# Designing a minibinder against a Streptomycetaceae calmodulin

The surface this binder covers is mostly loop, with a few helical residues. It is rich in aspartates and also offers an arginine, a proline, several aromatic rings and exposed backbone. It belongs to calmodulin from Streptomycetaceae, and the sequence may represent just one domain.

Target sequence: MATARFGLEAAPNDDEFIFRLDDEEKIGQARAILAGTESSKVHVQGRVVAETADHNPDWNFHLDPGSITFFQDADADCDASAHYVATQLDDIGQEDFLPGHIWAPARSKITRELDG

The binder has 67 residues and meets this surface with two helices.

Starting binder: SEEERRRRKERAKAIALILEAIKFPLKRFIKRNAKKLGLSEEEVKASEKIINYIIYKLEDIVKELAQ

Modelled complex:
């Protein structure tokens, strides 16, 4: 089983959020985005888990690694900064705020692959 | 100073968060009142994109002014 971790920024702020991938195909997609060979579906989405994870220790939530996919355009109800999501964890899952607990920050950018 | 620059960035971050918090109640208002406003589902989606665009432009301006 392959695993890798990546940094993510979601404008307007640049505080780094970390996500983990446990799937070789998805890891390859993230690396292609970093290399610039994938230039369309470059944004990261997934299901919010309202708990701090070991791989994302600076935040009060993380993305379920198995739920992560890459996208070009997102539903406006799923598009929020990481900071806003962190302040609104109790409201996730409403029809007008991250329905299905899916967070899809449309201005997100993979910044780097972490070592180890 | 470095501390003053950091404080300006923190204020800009807070303002951006407030602007972001405004867009979700606006979208909720439109969705809940769509029938009364005579809006189709397609028109509601278009208005949400417009709101996102405006809020993103304001966030960019606030961030630029804090530099």
């Amino acid at each position: 089983m392959a695993t890798a971790r990546f940094g993510l920024e979601a404008a307007p702020n640049d505080d780094e959020f970390i996500f983990r991938l446990d799937d070789e195909e998805k890891i390859g997609q993230a690396r292609a985005i970093l290399a610039g060979t994938e230039s369309s579906k470059v944004h990261v989405q997934g299901r919010v888990v309202a708990e701090t994870a070991d791989h994302n220790p600076d935040w009060n939530f993380h993305l379920d690694p198995g739920s992560i996919t890459f996208f070009q355009d997102a539903d406006a109800d799923c598009d929020a900064s990481a900071h806003y999501v962190a302040t609104q964890l109790d409201d996730i899952g409403q029809e007008d705020f991250l329905p299905g607990h899916i967070w899809a920050p449309a201005r997100s950018k993979i910044t780097r692959e972490l070592d180890g | 100073s470095e501390e003053e620059r950091r404080r300006r960035k923190e204020r800009a971050k807070a303002i951006a968060l407030i602007l972001e918090a405004i867009k979700f109640p606006l979208k909720r208002f439109i969705k809940r009142n769509a029938k009364k406003l005579g809006l189709s589902e397609e028109e509601v989606k278009a208005s949400e994109k417009i709101i996102n665009y405006i809020i993103y432009k304001l966030e960019d301006i606030v961030k630029e002014l804090a530099q």

Its first helix lies against target His83, Tyr84 and Phe97 and reaches Asp77 and Asp96, while its second faces target Pro12, Asp79 and Arg107. Each candidate makes one or more replacements in the incumbent, the best design so far. All structures and changes in binding come from computation, not measurement.

## Candidate 1: Tyr56→Ile

Tyr56, on the binder's second helix, hydrogen-bonds to target Asp79 and rests against Asp79 and Arg107. The Tyr56→Ile change seems to do nothing for predicted binding, so the incumbent stays. Isoleucine keeps only the packing against Arg107, suggesting that tyrosine's contact with Asp79 brings little net benefit.

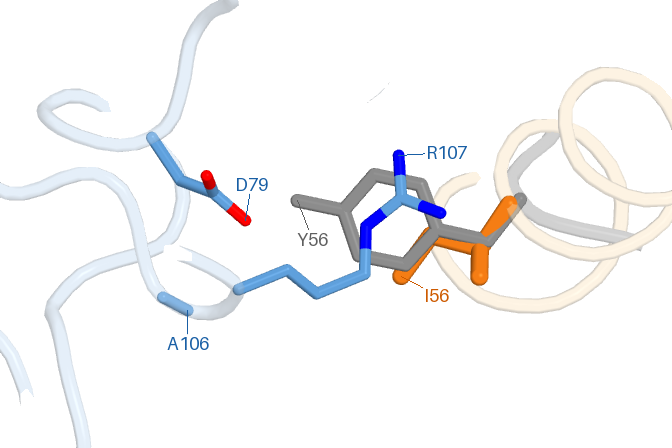
Tyr56→Ile near target Asp79 and Arg107, with the old side chain gray, the new one orange and target residues blue. Dashes in these pictures mark polar contacts in a single prediction; the text follows the consensus of the predictions, so the two can differ.

## Candidate 2: Glu20→Trp, Ala21→Ile, Arg28→Tyr

On the first helix, Glu20 hydrogen-bonds to target Ser81 and lies against Tyr84, which binder Ala21 grazes. Arg28 forms a salt bridge with target Asp96. Were the binder to take on all three replacements, the predicted result would be a large loss of binding. The complex cannot be modelled reliably, though crowding near Tyr84 and lost polar contacts are plausible causes.

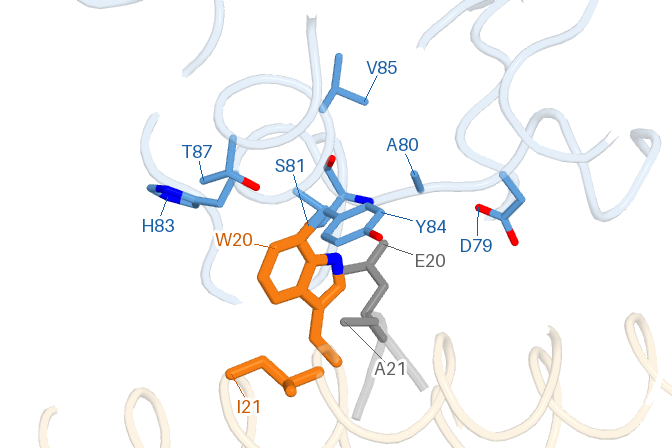
Glu20→Trp and Ala21→Ile near target Ser81, His83 and Tyr84.

## Candidate 3: Ala21→Asp, Glu48→Asp, Asp60→Pro

Ala21 brushes target Tyr84, Glu48 sits near the like charges of target Asp75 and Asp77, and Asp60 pairs with target Arg107. The triple replacement reduces predicted affinity and is discarded. Its placement is too uncertain to read contacts from, but proline may distort the second helix as well as removing a salt bridge.

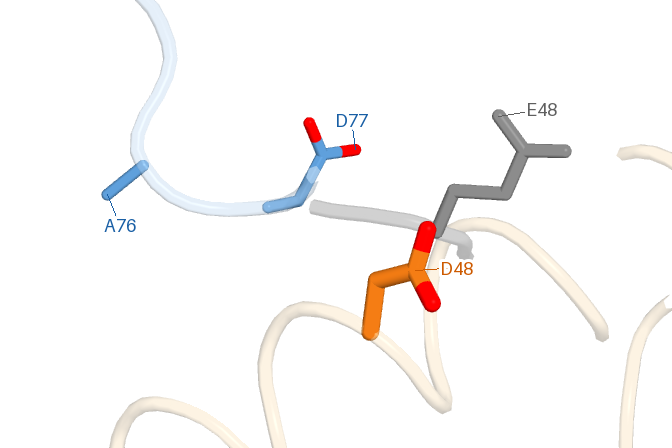
Glu48→Asp beside target Ala76 and Asp77.

## Candidate 4: Lys27→Glu, Ile54→Glu, Tyr56→Asn

Lys27 hydrogen-bonds to the backbone of target Ala76, Ile54 has no lasting target partner, and Tyr56 meets target Asp79 and Arg107. Honestly, this mutant looks like a wash in the prediction, and the incumbent stays. Asn56 hydrogen-bonds to target Arg107, neither glutamate finds a partner, and binder Lys31 loses its salt bridge to target Asp77. Gains and losses may cancel.

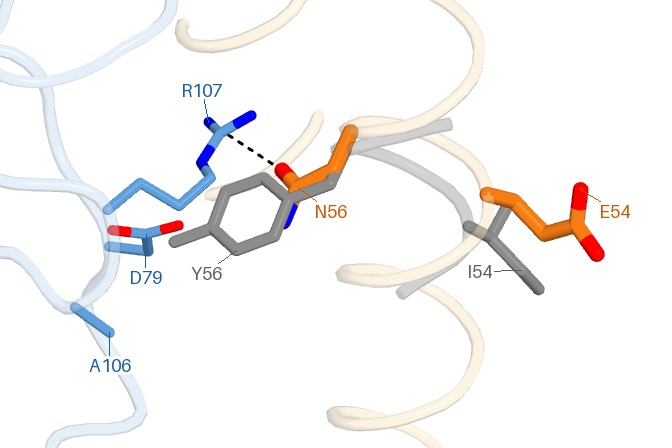
Tyr56→Asn and Ile54→Glu, shown with target Asp79 and Arg107.

## Candidate 5: Lys13→Arg, Arg28→Gln, Glu59→Lys

Binder Lys13, Arg28 and Glu59 form salt bridges with target Asp15, Asp96 and Arg107, respectively. The combined change seems to hurt predicted binding badly. No dependable arrangement emerges, so the reason is conjecture: glutamine removes a charge that complements Asp96, and Lys59 would set a positive charge beside target Arg107.

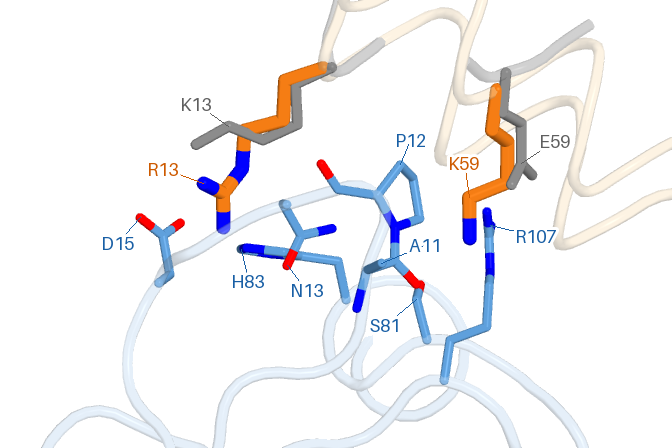
Lys13→Arg and Glu59→Lys laid onto the incumbent's pose, near target Pro12, Asp15, His83 and Arg107.

## Candidate 6: Lys13→Phe, Ala21→Gly, Glu48→Leu

Lys13 touches target Asp15 and His83, Ala21 skims target Tyr84, and Glu48 lies near target Asp75 and Asp77. Were the binder to adopt these replacements, computed binding would hardly change, and none is kept. Phe13 retains His83 without the salt bridge, while Leu48 lightly touches target Ala76 and Asp77. Relief of charge repulsion might offset costs elsewhere.

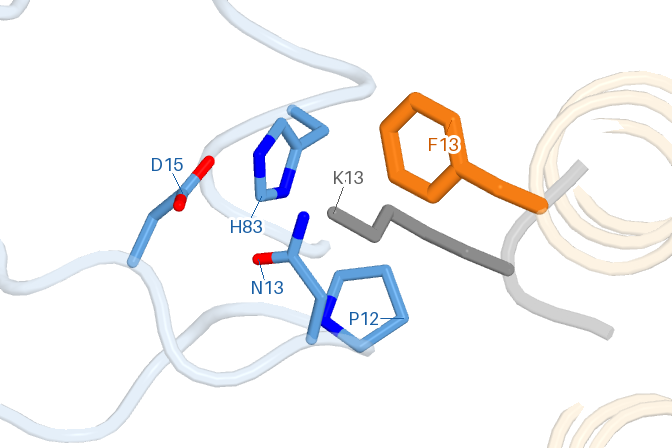
Lys13→Phe near target Asp15 and His83.

## Candidate 7: Ala21→Gly

Ala21 only just reaches target Tyr84. On its own, the Ala21→Gly replacement is neutral with respect to predicted affinity, and alanine stays. Glycine makes the same marginal contact, so the methyl group probably contributes little to the interface.

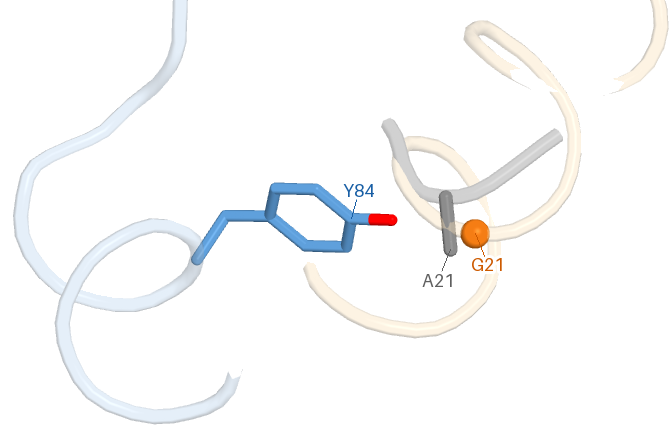
Ala21→Gly beside target Tyr84.

## Candidate 8: Lys13→His

Lys13 pairs with target Asp15 and leans on His83. As modelled, the Lys13→His mutant looks like a wash and is not retained. Histidine lies against target Asn13 instead, while binder Lys9 takes over the salt bridge to Asp15. A neighbour one helical turn away can apparently cover for the missing charge.

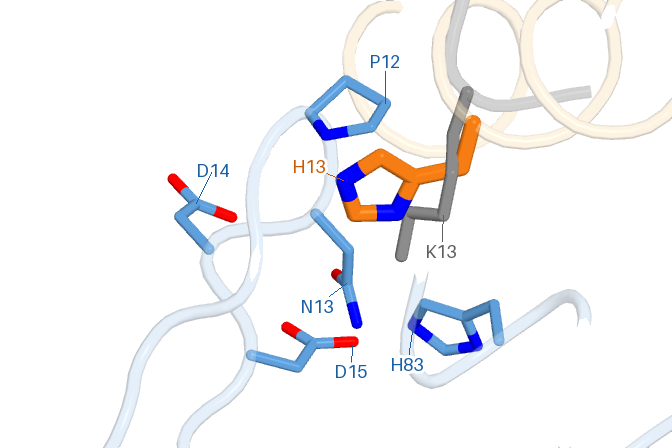
Lys13→His near target Asn13, Asp15 and His83.

## Candidate 9: Lys23→Arg

Lys23, on the first helix, donates a hydrogen bond to the backbone of target Asp79. The Lys23→Arg change seems to leave predicted binding where it is, so lysine remains. Arginine makes the same bond, suggesting that either long, positive side chain can serve.

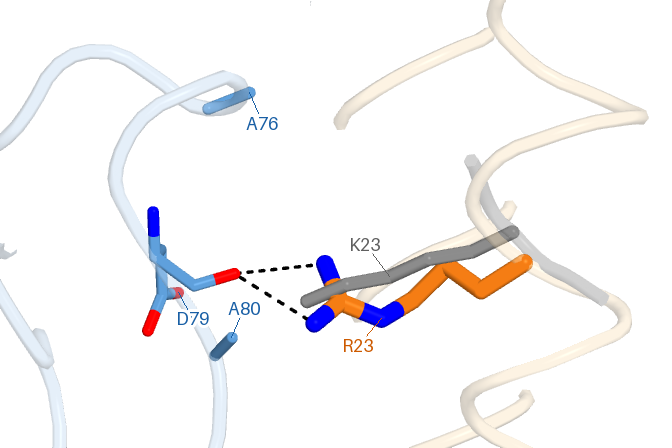
Lys23→Arg near target Ala76, Asp79 and Ala80.

## Candidate 10: Tyr56→Asn

Tyr56 lies across target Asp79 and Arg107, hydrogen-bonding to the former. Were the binder to take on Tyr56→Asn alone, the result would be a large improvement in predicted binding. This candidate becomes the incumbent.

Asn56 hydrogen-bonds to both target residues and adds a backbone hydrogen bond with Arg107. An amide both donates and accepts, which likely suits neighbouring partners of opposite charge. In candidate 4, one or both added glutamates presumably masked this benefit.

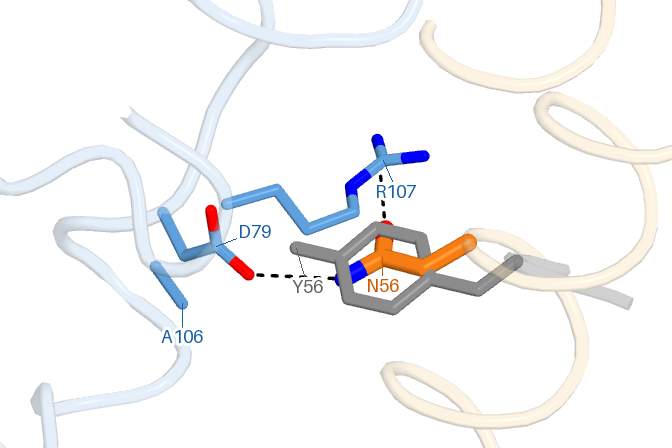
Tyr56→Asn with target Asp79, Ala106 and Arg107.

## Candidate 11: Asn56→Asp

Asn56 now links target Asp79 and Arg107 through hydrogen bonds. The Asn56→Asp replacement sharply reduces predicted affinity. Aspartate gains a salt bridge with Arg107 but faces Asp79 with a like charge, and binder Lys23 and Lys27 lose their bonds to the target backbone. Since the shape hardly changes, swapping a donor for a negative charge is the likely cause.

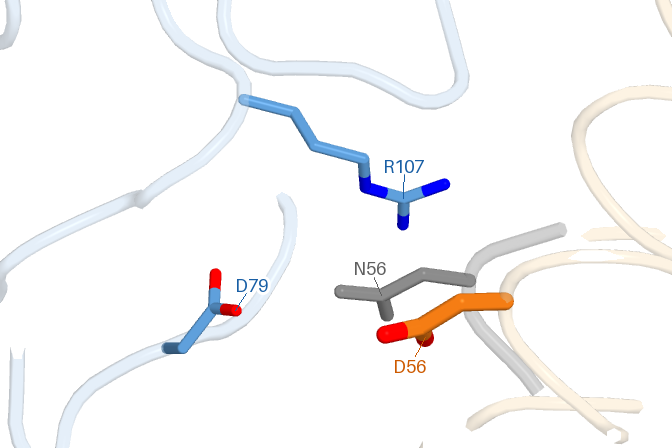
Asn56→Asp beside target Asp79 and Arg107.

## Candidate 12: Ala16→Phe, Glu20→Gln, Lys27→Phe

Ala16 touches target Pro12, Glu20 contacts target Ala80, Ser81 and Tyr84, and Lys27 bonds to the backbone of target Ala76. This mutant looks like an improvement in predicted binding, and all three replacements enter the incumbent.

Phe16 rests against target Asn13 and Phe27 against target Ala76, while Gln20 preserves a hydrogen bond to the target's Ser81 backbone. Added nonpolar contact and one less negative charge near an acidic surface may both help, but their shares cannot be separated.

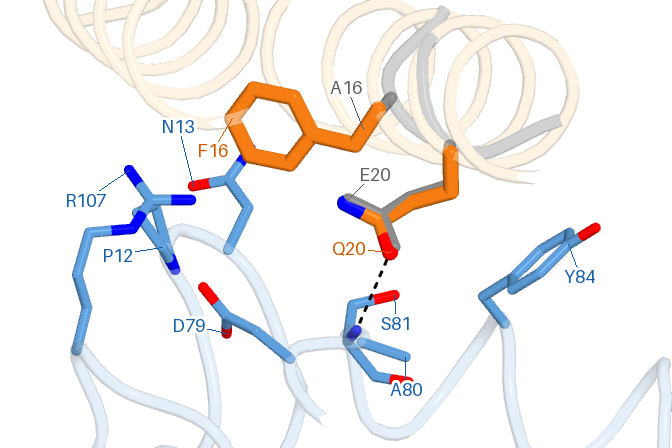
Glu20→Gln and Ala16→Phe near target Pro12, Asn13, Ser81 and Tyr84.

## Candidate 13: Asn52→Phe

Asn52, on the second helix, touches target Ala76 and hydrogen-bonds to Asp79. The Asn52→Phe change seems to hurt greatly in the prediction. The ring contacts both residues but cannot make the hydrogen bond. Covering a carboxylate without giving it a polar partner is probably costly.

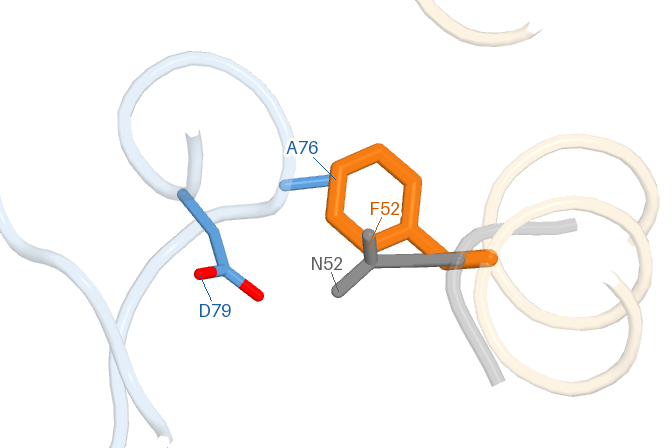
Asn52→Phe beside target Ala76 and Asp79.

## Candidate 14: Lys23→Asn

Lys23 still bonds to the backbone of target Asp79. Were the binder to take on Lys23→Asn, the expected result would be a large loss of binding. Asn23 has no stable partner, and binder Asp60 loses its salt bridge to target Arg107. Given that arginine is tolerated, the position appears to need reach, positive charge or both.

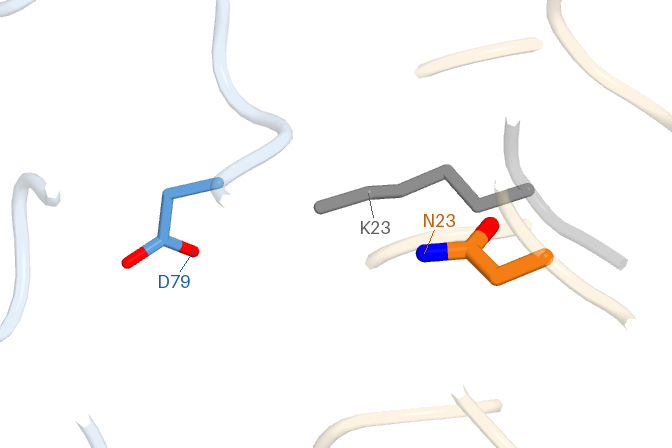
Lys23→Asn near target Asp79.

## Candidate 15: Lys13→Trp, Arg28→Lys, Lys31→Ala

Binder Lys13, Arg28 and Lys31 pair with target Asp15, Asp96 and Asp77, respectively. Together, the replacements greatly reduce computed affinity. Trp13 hydrogen-bonds to target His83 and Lys28 still touches target Asp96, but Ala31 makes no lasting contact and all three salt bridges disappear. Their combined loss probably explains the result.

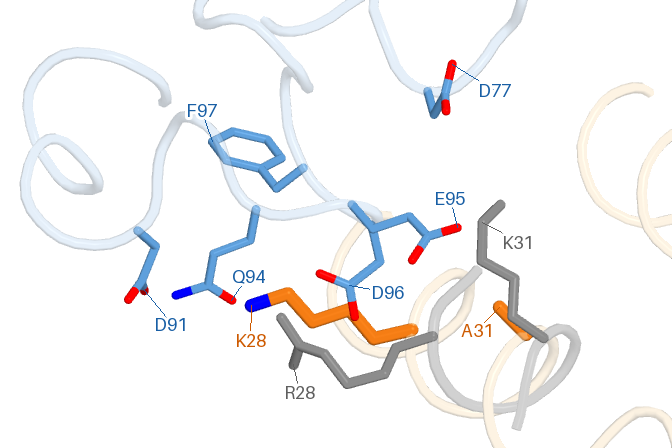
Arg28→Lys and Lys31→Ala near target Asp77, Glu95 and Asp96.

## Candidate 16: Glu48→Leu

Glu48, on the second helix, holds its negative charge near target Asp77. The Glu48→Leu mutant looks like an improvement in predicted binding and becomes the incumbent.

Leucine only grazes target Ala76 and Asp77, so relief of repulsion is a likelier reason than packing. Binder Asn56 also regains a hydrogen bond to target Asp79 that lapsed in candidate 12. The same leucine brought no net gain in candidate 6, perhaps because its companions and background differed.

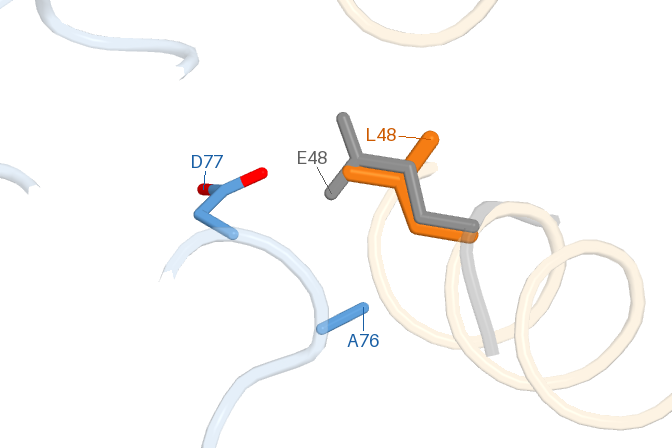
Glu48→Leu beside target Ala76 and Asp77.

## Candidate 17: Lys23→Asn, Phe27→Trp, Asn56→Tyr

Lys23 bonds to the backbone of target Asp79, Phe27 rests on target Ala76, and Asn56 links target Asp79 and Arg107. This change seems to hurt modelled binding severely. Asn23 loses contact, Trp27 merely brushes target Asp77 and Asp96, and Tyr56 makes no hydrogen bond to Arg107. Candidates 10 and 14 point to positions 56 and 23 as causes, leaving tryptophan's effect unknown.

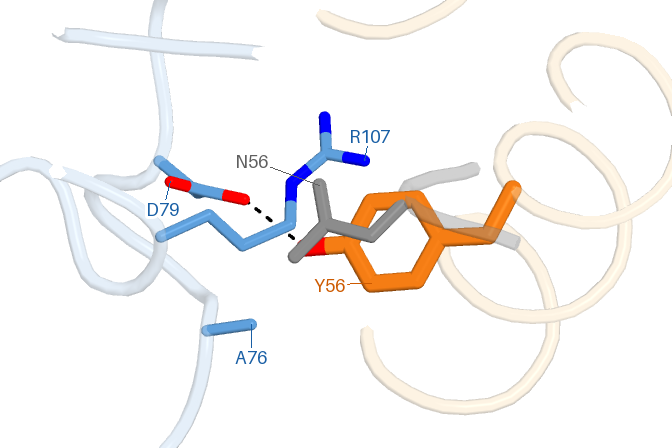
Asn56→Tyr near target Ala76, Asp79 and Arg107.

## Candidate 18: Lys23→Thr, Lys31→Glu, Leu48→Ile

Lys23 and Lys31 bond to the target backbone at Asp79 and Glu95. Lys31 also pairs with target Asp77, which binder Leu48 skims. Were the binder to accept these replacements, predicted binding would fall steeply. The model gives no trustworthy placement, but threonine may be too short to reach Asp79, and Glu31 would face an acidic patch.

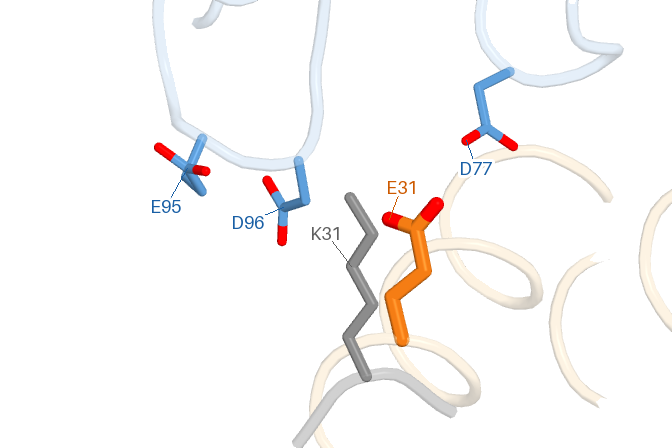
Lys31→Glu near target Asp77, Glu95 and Asp96.

## Candidate 19: Lys13→Asn, Leu17→Ser, Lys63→Gln

Lys13 now scarcely reaches target Asp15, Leu17 lies against target His83 and Tyr84, and Lys63 engages target Pro12 and Asp14. The replacements are together neutral with respect to predicted affinity, so the incumbent stays. Ser17 loses contact, but Gln63 keeps a hydrogen bond to the Pro12 backbone. New salt bridges from binder Lys9 to target Asp14 and Asp15 may compensate.

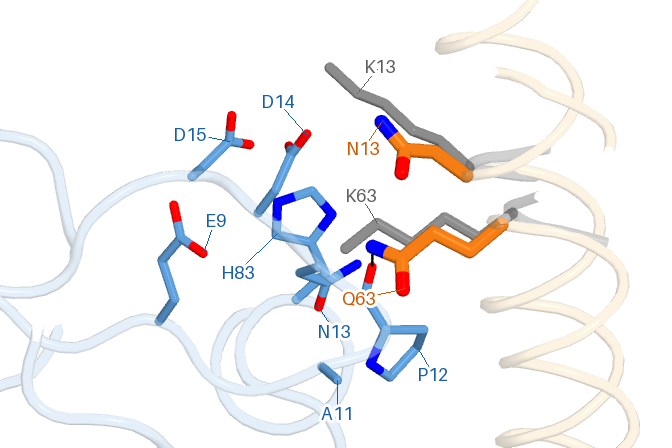
Lys63→Gln and Lys13→Asn near target Pro12, Asn13, Asp14 and Asp15.

## What this target wants from a binder

The best design is candidate 16, which carries Ala16→Phe, Glu20→Gln, Lys27→Phe, Glu48→Leu and Tyr56→Asn. Its predicted binding is far better than the starting binder's, and its interface is modelled with confidence.

Final binder: SEEERRRRKERAKAIFLILQAIKFPLFRFIKRNAKKLGLSEEEVKASLKIINYIINKLEDIVKELAQ

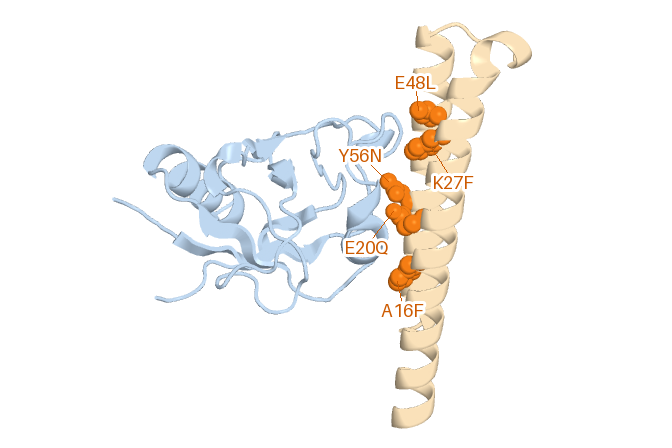
The final complex, with the target pale blue, the binder pale orange and side chains that differ from the start as orange spheres.

The predictions favor precise polar contacts around target Asp79 and Arg107. On the binder, this means a neutral amide at 56, a hydrogen-bonding asparagine at 52, and lysine or arginine at 23. Binder Glu59 and Asp60 complement target Arg107, while binder Arg28 and Lys31 complement target Asp96 and Asp77, although these four are only ever changed alongside other positions.

Around this centre, the predictions favor uncharged leucine at 48 and, as a group, Phe16, Gln20 and Phe27. Binder Phe24 sits against target Tyr84 and Phe97 but is never varied. Positions 13, 17 and 63 appear more forgiving.

The changes to avoid are a negative charge facing target Asp77 or Asp79, an aromatic ring in place of the asparagines at 52 and 56, a short neutral side chain at 23, and the removal of several salt bridges at once.